Client: My target is the large ribosomal subunit protein uL3c (RPL3) from Bigelowiella natans: AAAARASSSALVALPGGRMIEVPHMTKDYRDVKVCSRQRKWEIREHMRDPIKMGLMGTKAGMTTYYDDEGIAHPVTVIALEAGNVVTQVKTKETDGYDAVQLAYKETRDRTIPWPERQHLRKHGNVKAMKHLKEFKIADVSEFTPGQQLKAEELFEVGDLVDVSGTSSGKGFQGSIRRWGMKRGPMSHGSKSHRQHGSIGCSATPSRVYKGLKMAGRMGNERKTVKKLPVMMVNDEEKYIVVRGSVPGKKGTIVELRPTKIVGKHC

The starting antibody Fv is: VH: QVQLVQSGAEVKKPGASVKVSCKASGYTFTDYYMHWVRQAPGQGLEWMGYINPTGGYKEYNEKFRGKATMTSDTSASTAYMELSSLRSDDTAVYYCARGDLYSGYFDYWGQGTTVTVSS VL: DIVMTQSPSTLSASVGDRVTITCKASQDPESYVAWYQQKPGKAPKLLISDASSLQSGVPSRFSGSGSGTEFTLTISSLQPDDFATYFCQQYEQSPYTFGQGTKLEIK

Modelled complex:
């Protein structure tokens, strides 16, 4: 029925009498607030899917990946370093909500505070790990403390994932850009401040560093890039490949989670 | 009275596989990681990897990834190491060794299992 | 990887002598260093952990020291039972690595 009436858009007369029909797709664009009943139903059904487990990785770099058909894709390689071991499993009965805590990236015990090391010992007798991250998921019954997660069991080629990580820090330069705008550096450019007039001259870096703690960081915030297709998963060689870019620079720790919402147009 | 008792010597042909066992006694098996260490004839010691009997988490020295497979059976307090696609340079004595959670040193060792690969 | 290099590779000494075996690390292992004794046909036996901590049941004539990248095992008065091969090991980072060994022989 909708297909048979897809051309219900009005004809528009142009100067000179010529008539044109606005394309369907343009009409569908104008109807974005009013979805069909079937479309609304389909979206509700998809959003009821249970949230599934993810894992952690390390951004290794970007390259070109050729699929089985020979088509080139810009991709990010995410390394699976030592870890992705389940620690604490939370349930509504014990903690008020369902979640699985995952430990990632083996490290030496002296770099981890004593309370955290005892937490790891209590929850699966896990070696010191540099990162602990909680994944709120629908069903925790399949996970036990000390269990190693395998990427090939969680993701398939073609799955859509959301990749979260901390954006690149800008350090001192980032601070200057942020605070420079507040002062109106465009009015400056007074050279008397490059060396000397600027209280930020190198002559007093230790004192300036105290002030810079107040500047706030530019960049160092969590960012999620959504709906990245998984291009390759290899547990034996310890990597996963996603299409596109992920947050952060090479070496950034990222979290991969299955995409929750697909097809948000409506 | 901690003891680690390994399975007996094995002679194998190239391309075969071998599974070495290490039975632990005198302590709570799941409280410690089990490590495997190799010693080729007349050579030094090489760490191969470990397994956490709690949950089965394991890590391999990259040199042995794909060659060795570590498993454990907590009900039998036994750790296993399987070597696949054996070659003559896999000829060595293989030791299991107990390591503490926070320590990568080995306070108790099995007696060793000699694996000989010859055509 | 942290490479552990022992010296000497062979050491000849007499009963009663004081001997010292040196182990150099390619990177600072932060005192995560252990020493082992191995007799022919036997498994290694742990002597020292954390660079200087003597294991229970090990004679007090054994001692370990060192910091940074250089570590030593010292036997203060050599006994007949001490003729063996000695290994150092780092466990600061994976892969854990051993020195190539020092064979201690009767002079």
């Amino acid at each position: 029925a909708a297909a048979a009436r897809a051309s219900s858009s009005a004809l528009v007369a142009l100067p000179g009498g010529r008539m044109i029909e606005v394309p369907h797709m343009t009409k569908d664009y104008r109807d974005v607030k009013v979805c069909s009943r079937q479309r609304k139903w389909e979206i509700r059904e998809h959003m009821r899917d249970p949230i599934k487990m993810g894992l952690m990785g390390t951004k290794a770099g970007m390259t070109t990946y050729y699929d089985d058909e020979g088509i080139a894709h810009p991709v990010t390689v995410i390394a699976l370093e030592a870890g992705n071991v389940v620690t604490q499993v939370k349930t509504k009965e014990t903690d008020g909500y369902d979640a699985v805590q995952l430990a990632y990236k083996e490290t030496r015990d002296r770099t981890i505070p004593w309370p955290e090391r005892q937490h790891l010992r209590k929850h699966g007798n896990v070696k010191a790990m540099k990162h602990l991250k909680e994944f709120k998921i629908a069903d925790v019954s399949e996970f036990t403390p000390g269990q190693q997660l395998k990427a090939e069991e969680l993701f398939e080629v073609g799955d859509l994932v959301d990749v979260s990580g901390t954006s690149s820090g800008k350090g001192f330069q980032g601070s200057i850009r942020r605070w420079g705008m507040k002062r109106g550096p465009m009015s400056h450019g007074s050279k008397s401040h490059r060396q000397h007039g600027s209280i930020g001259c190198s002559a007093t870096p230790s004192r300036v560093y105290k002030g810079l703690k107040m500047a706030g960081r530019m960049g160092n915030e969590r960012k999620t890039v959504k709906k990245l297709p998984v291009m390759m998963v290899n547990d034996e060689e310890k990597y996963i490949v996603v299409r596109g870019s992920v947050p952060g620079k090479k070496g950034t720790i990222v979290e991969l989670r299955p995409t929750k919402i697909v097809g948000k147009h409506c | 009275q901690v003891q680690l008792v390994q399975s007996g010597a094995e002679v194998k042909k190239p391309g075969a596989s071998v599974k070495v066992s290490c039975k632990a006694s005198g302590y709570t098996f799941t409280d410690y990681y089990m490590h495997w260490v190799r010693q080729a004839p007349g050579q030094g010691l090489e760490w191969m990897g470990y397994i956490n009997p709690t949950g089965g988490y394991k890590e391999y020295n990259e040199k042995f990834r794909g060659k060795a497979t570590m498993t454990s059976d907590t009900s039998a307090s036994t750790a296993y190491m399987e070597l696949s696609s054996l070659r003559s340079d896999d000829t060595a004595v293989y030791y299991c060794a107990r390591g503490d959670l926070y320590s990568g040193y080995f306070d108790y060792w099995g007696q060793g299992t000699t694996v000989t690969v010859s055509s | 990887d942290i490479v552990m290099t022992q010296s000497p590779s062979t050491l000849s000494a007499s009963v009663g002598d004081r001997v010292t075996i040196t182990c150099k690390a390619s990177q600072d292992p932060e005192s995560y260093v252990a020493w082992y004794q191995q007799k022919p046909g036997k498994a290694p036996k742990l002597l020292i952990s954390d660079a200087s901590s003597l294991q229970s049941g090990v004679p007090s004539r054994f001692s370990g020291s060192g910091s940074g990248t250089e570590f030593t095992l010292t036997i203060s008065s050599l006994q007949p039972d001490d003729f063996a091969t000695y290994f150092c090991q780092q466990y600061e980072q994976s892969p854990y690595t051993f020195g190539q060994g020092t064979k201690l022989e009767i002079k």

How does it sit?

Consultant: All structures and outcomes here are computational estimates, not measurements. Numbering is sequential along each chain; binder residues are marked HC (heavy) or LC (light).

HC T30, D31, Y33 and N52 hydrogen-bond to the target's G124–K127 loop. HC Y50 meets target E106, HC Y57 lies against target G83, V85, M129 and Q148, and HC L101 and Y102 reach the target's helical R121 and R117. LC E30, Y32 and E92 face target R108 and its neighbours.

Client: What does the first round, HC G56->Y/Y102->H, do?

Consultant: Predicted affinity falls sharply. HC G56 only grazes target G146 and Q148, while HC Y102 rests on target D109 and R117 and bonds to the latter's backbone. The variant cannot be placed reliably, and neither swap can be blamed alone.

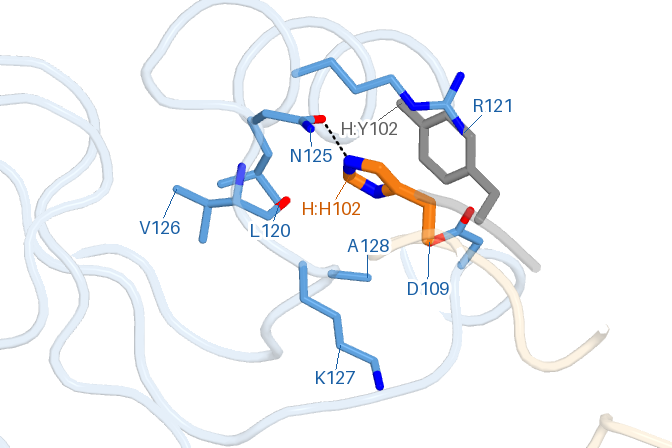
HC Y102->H is shown with target D109, R121 and K127, with the old side chain gray, the new one orange and target residues blue. Only one of the repeated predictions is pictured each time, with dashes for its possible hydrogen bonds; the description keeps to bonds found in a majority of the models.

Client: And HC Y57->F?

Consultant: It is a far poorer predicted binder, with no dependable pose. Phenylalanine keeps the ring but lacks the hydroxyl, which suggests that the tyrosine's hydrogen bond to the target G83 backbone matters beyond the ring's packing.

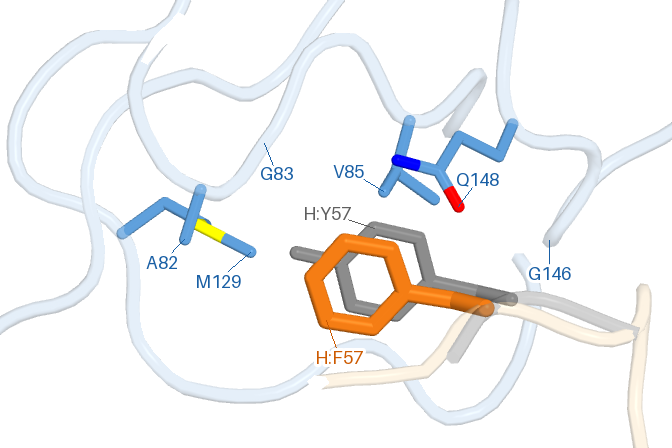
HC Y57->F is shown with target G83, V85, M129 and Q148.

Client: What about HC G55->A/Y102->H?

Consultant: The pair is predicted to be severely damaging. HC G55 skims target P145–Q148, where a methyl might crowd, and histidine may not reproduce the packing of HC Y102. Both variants with that histidine lack a reliable pose, making it a suspect, though neither isolates it.

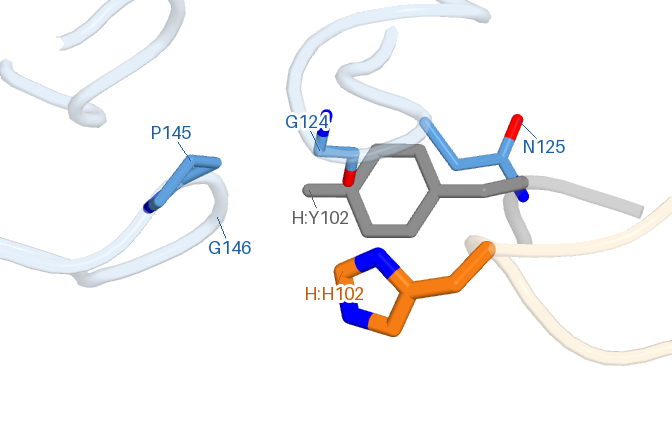
HC Y102->H is shown with the old binder laid onto the new pose, alongside target G124, N125, P145 and G146.

Client: How does LC P29->I fare?

Consultant: Predicted affinity rises, and this becomes the current lead. Neither residue holds a steady contact with the target, and LC Y32 loses its hydrogen bond to target R110, so contacts don't explain the gain. Removing proline may relax CDR-L1.

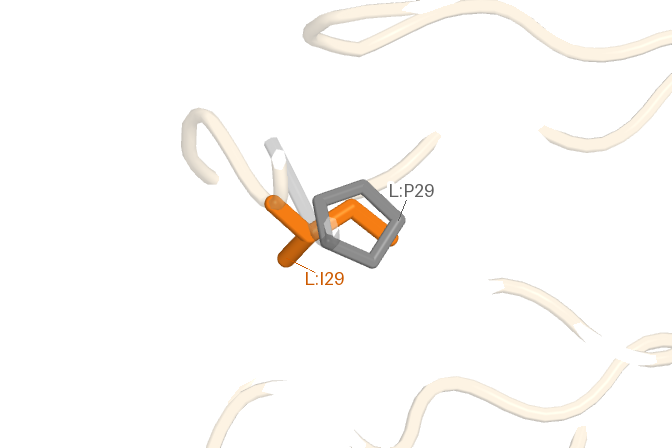
LC P29->I is shown, with no target residue close enough to draw.

Client: On that lead, LC E92->F?

Consultant: It is predicted to bind much more weakly, with no trustworthy placement. The glutamate forms a salt bridge with target R108, and an uncharged ring probably cannot replace that attraction.

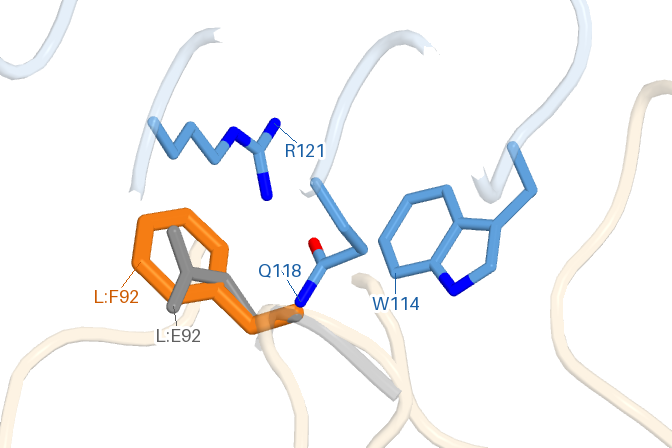
LC E92->F is shown with the old binder laid onto the new pose, alongside target W114, Q118 and R121.

Client: What happens with HC Y50->L?

Consultant: Predicted affinity falls steeply, and the docking becomes uncertain. The tyrosine hydrogen-bonds to target E106 and lies against E106 and K127. Leucine lacks both the hydroxyl and the flat ring, so either loss could matter.

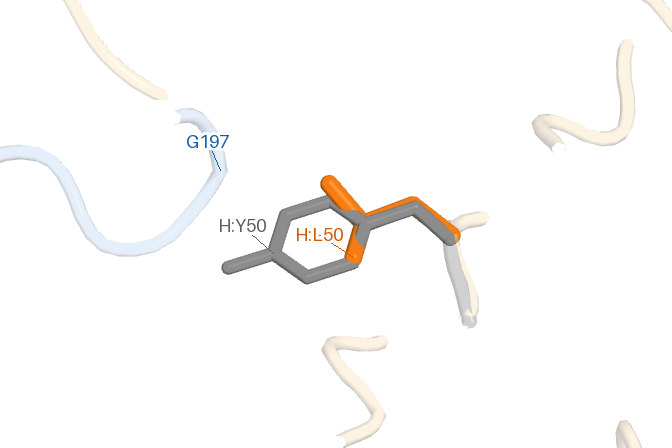
HC Y50->L is shown with the old binder laid onto the new pose, alongside target G197.

Client: And LC E92->D?

Consultant: This is a better predicted binder, and the swap joins LC I29 in the current lead. Aspartate keeps the packing and salt bridge with target R108. Meanwhile, the LC D28 backbone gains a hydrogen bond to that arginine, and HC Y102 gains one to target Q118. The shorter acid may seat the light chain more snugly.

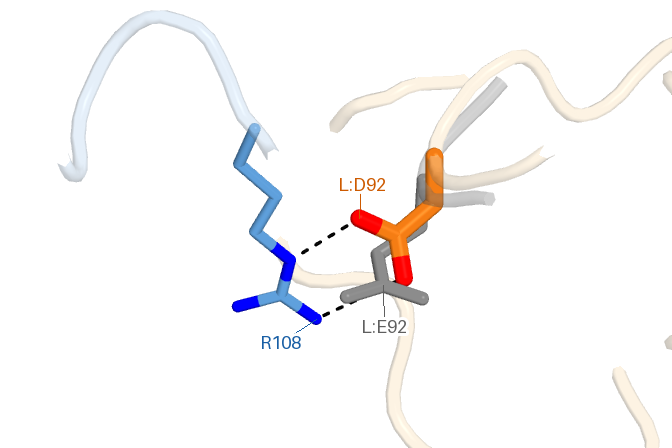
LC E92->D is shown with target R108.

Client: What of HC Y50->K/HC Y57->V/LC E30->D?

Consultant: Together they are predicted to be highly damaging, leaving no credible pose. They remove the tyrosines that bond to target E106 and G83, and shorten an acid paired with target R108. Earlier rounds make the tyrosine losses plausible causes, but the effects aren't separated.

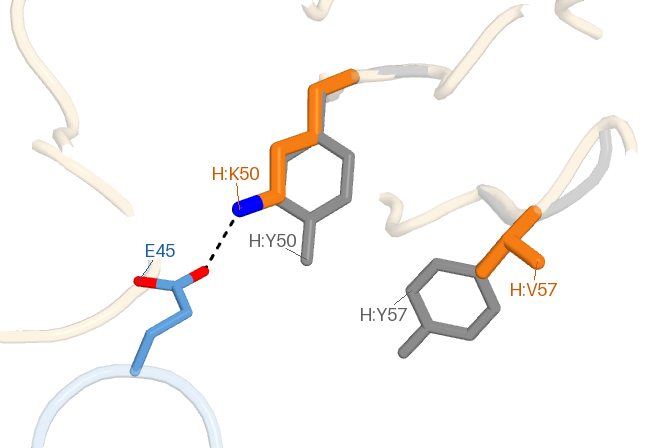
HC Y50->K/Y57->V is shown with the old binder laid onto the new pose, alongside target E45.

Client: How about HC T30->S/LC E30->L/LC Q93->F?

Consultant: Predicted affinity falls. HC S30 only brushes target N125, losing a backbone hydrogen bond. LC L30 still touches target R108 but cannot form the salt bridge, while LC F93 newly leans on that arginine. HC Y50 also loses its bond to target E106. The added packing apparently doesn't repay the polar losses.

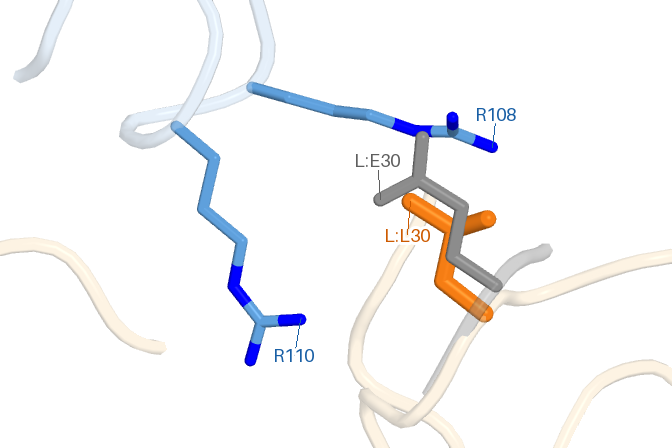
LC E30->L is shown with target R108 and R110.

Client: And HC E59->R/HC D100->E/LC Q93->E?

Consultant: This variant is predicted to bind more tightly, and all three swaps enter the current lead. HC 59 trades a salt bridge with target K238 for one with target E106. The longer HC E100 forms a salt bridge with target R121, where aspartate merely grazed target K127. LC E93 gains contact with target R108, and HC Y57 shifts its hydrogen bond from target G83 to E106. Better charge matching is a likely reason, though no single swap can take the credit.

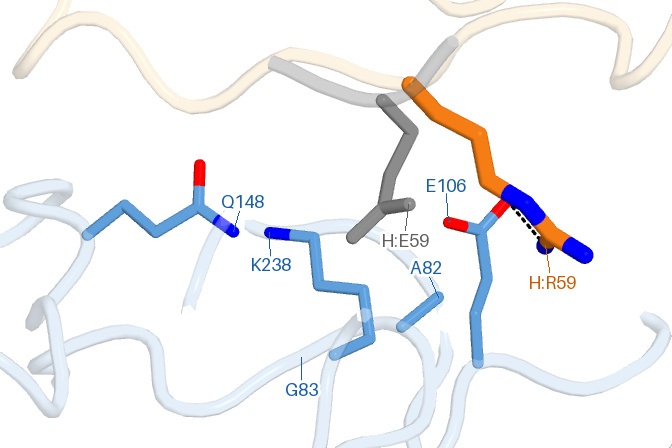
HC E59->R is shown with target A82, E106 and K238.

Client: What does HC Y33->W/R59->Y give?

Consultant: A poorer predicted binder. Tryptophan keeps the hydrogen bond to the target N125 backbone but drops the one to K127, and HC D31 and L101 lose their bonds to that loop, perhaps displaced by its bulk. HC Y59 still touches target A82 and E106, but without the salt bridge. Either change could contribute.

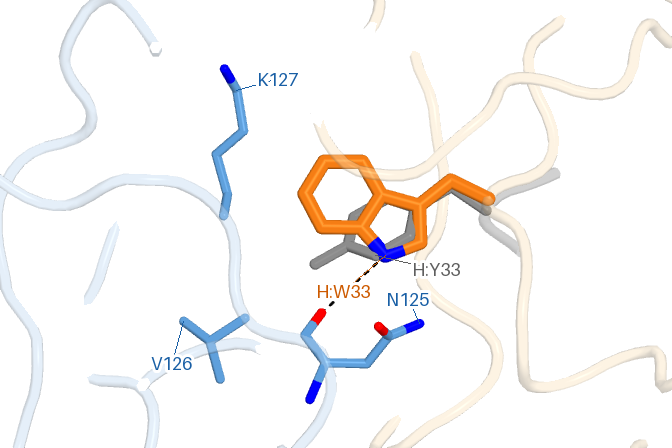
HC Y33->W is shown with target N125, V126 and K127.

Client: And HC Y50->H/E100->D?

Consultant: Predicted affinity falls a long way, and no convincing pose emerges. The swaps shorten the side chains that bond to target E106 and R121. Earlier leads dock with HC D100, so histidine is the likelier cause, although that is an inference.

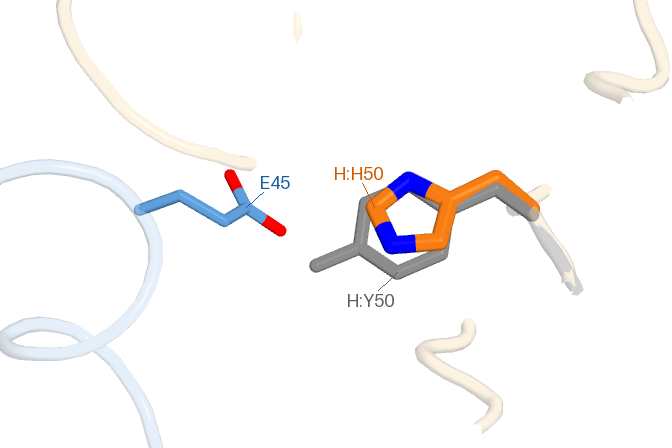
HC Y50->H is shown with the old binder laid onto the new pose, alongside target E45.

Client: What about LC Y96->D?

Consultant: It is predicted to be tolerated, with essentially no change, so the current lead stays. The tyrosine only skirts target K127, and aspartate makes no lasting contact. HC E62 loses a salt bridge to target R18, with no evident net cost.

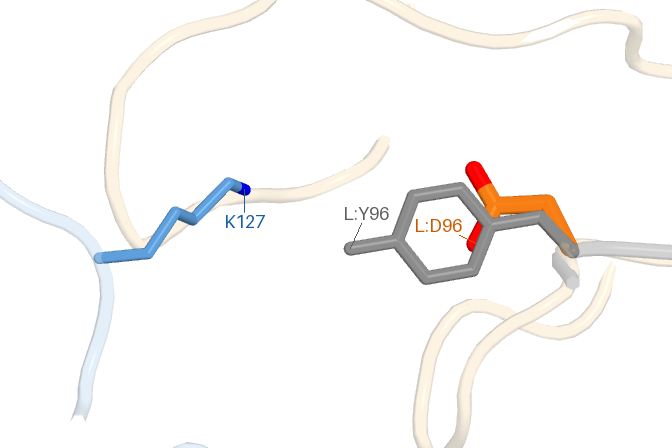
LC Y96->D is shown with target K127.

Client: And HC G55->H/Y57->L?

Consultant: That pair is predicted to bind far more weakly, without a reliable placement. Histidine may crowd target P145–Q148, while leucine gives up the ring lying on target V85 and M129 and the hydroxyl bonded to target E106. Their separate shares are unknown.

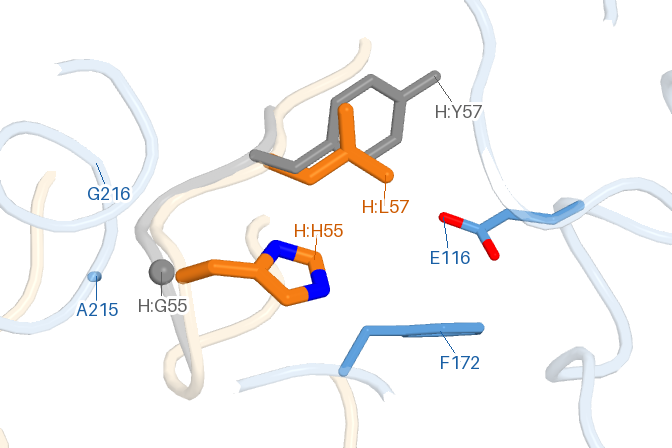
HC G55->H/Y57->L is shown with the old binder laid onto the new pose, alongside target E116, F172, A215 and G216.

Client: Which design is best overall?

Consultant: The one carrying HC E59->R/D100->E and LC P29->I/E92->D/Q93->E. It has a confidently modelled interface and is a far better predicted binder than the start: VH: QVQLVQSGAEVKKPGASVKVSCKASGYTFTDYYMHWVRQAPGQGLEWMGYINPTGGYKRYNEKFRGKATMTSDTSASTAYMELSSLRSDDTAVYYCARGELYSGYFDYWGQGTTVTVSS VL: DIVMTQSPSTLSASVGDRVTITCKASQDIESYVAWYQQKPGKAPKLLISDASSLQSGVPSRFSGSGSGTEFTLTISSLQPDDFATYFCQQYDESPYTFGQGTKLEIK

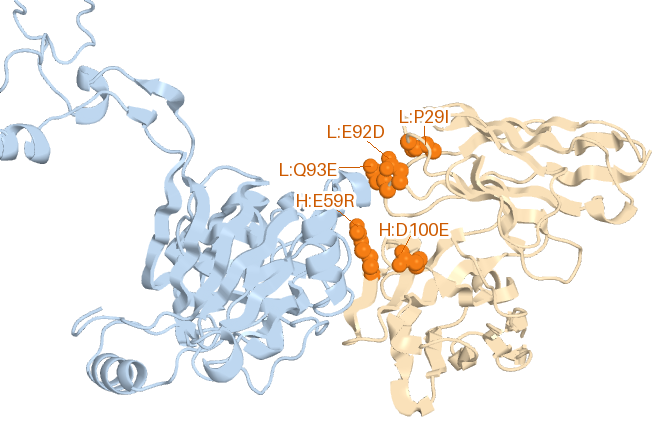
The whole final complex is shown with the target pale blue, the binder pale orange and side chains that differ from the start as orange spheres.

Client: So what does this target want from a binder?

Consultant: The predictions favor tyrosines at HC 50 and 57, combining ring packing with hydrogen bonds, and an acid at LC 92, preferably aspartate, facing target R108 and R110. They also prefer isoleucine to proline at LC 29, outside direct contact.

On evidence from combined swaps only, they favor HC Y33 and Y102 along the target's G124–K127 loop and nearby helix, HC R59 against target E106, HC E100 against target R121, and glutamates at LC 30 and 93 by the target's arginines. They argue against replacing those tyrosines, trading salt bridges for hydrophobic bulk and, less certainly, enlarging HC G55 or G56.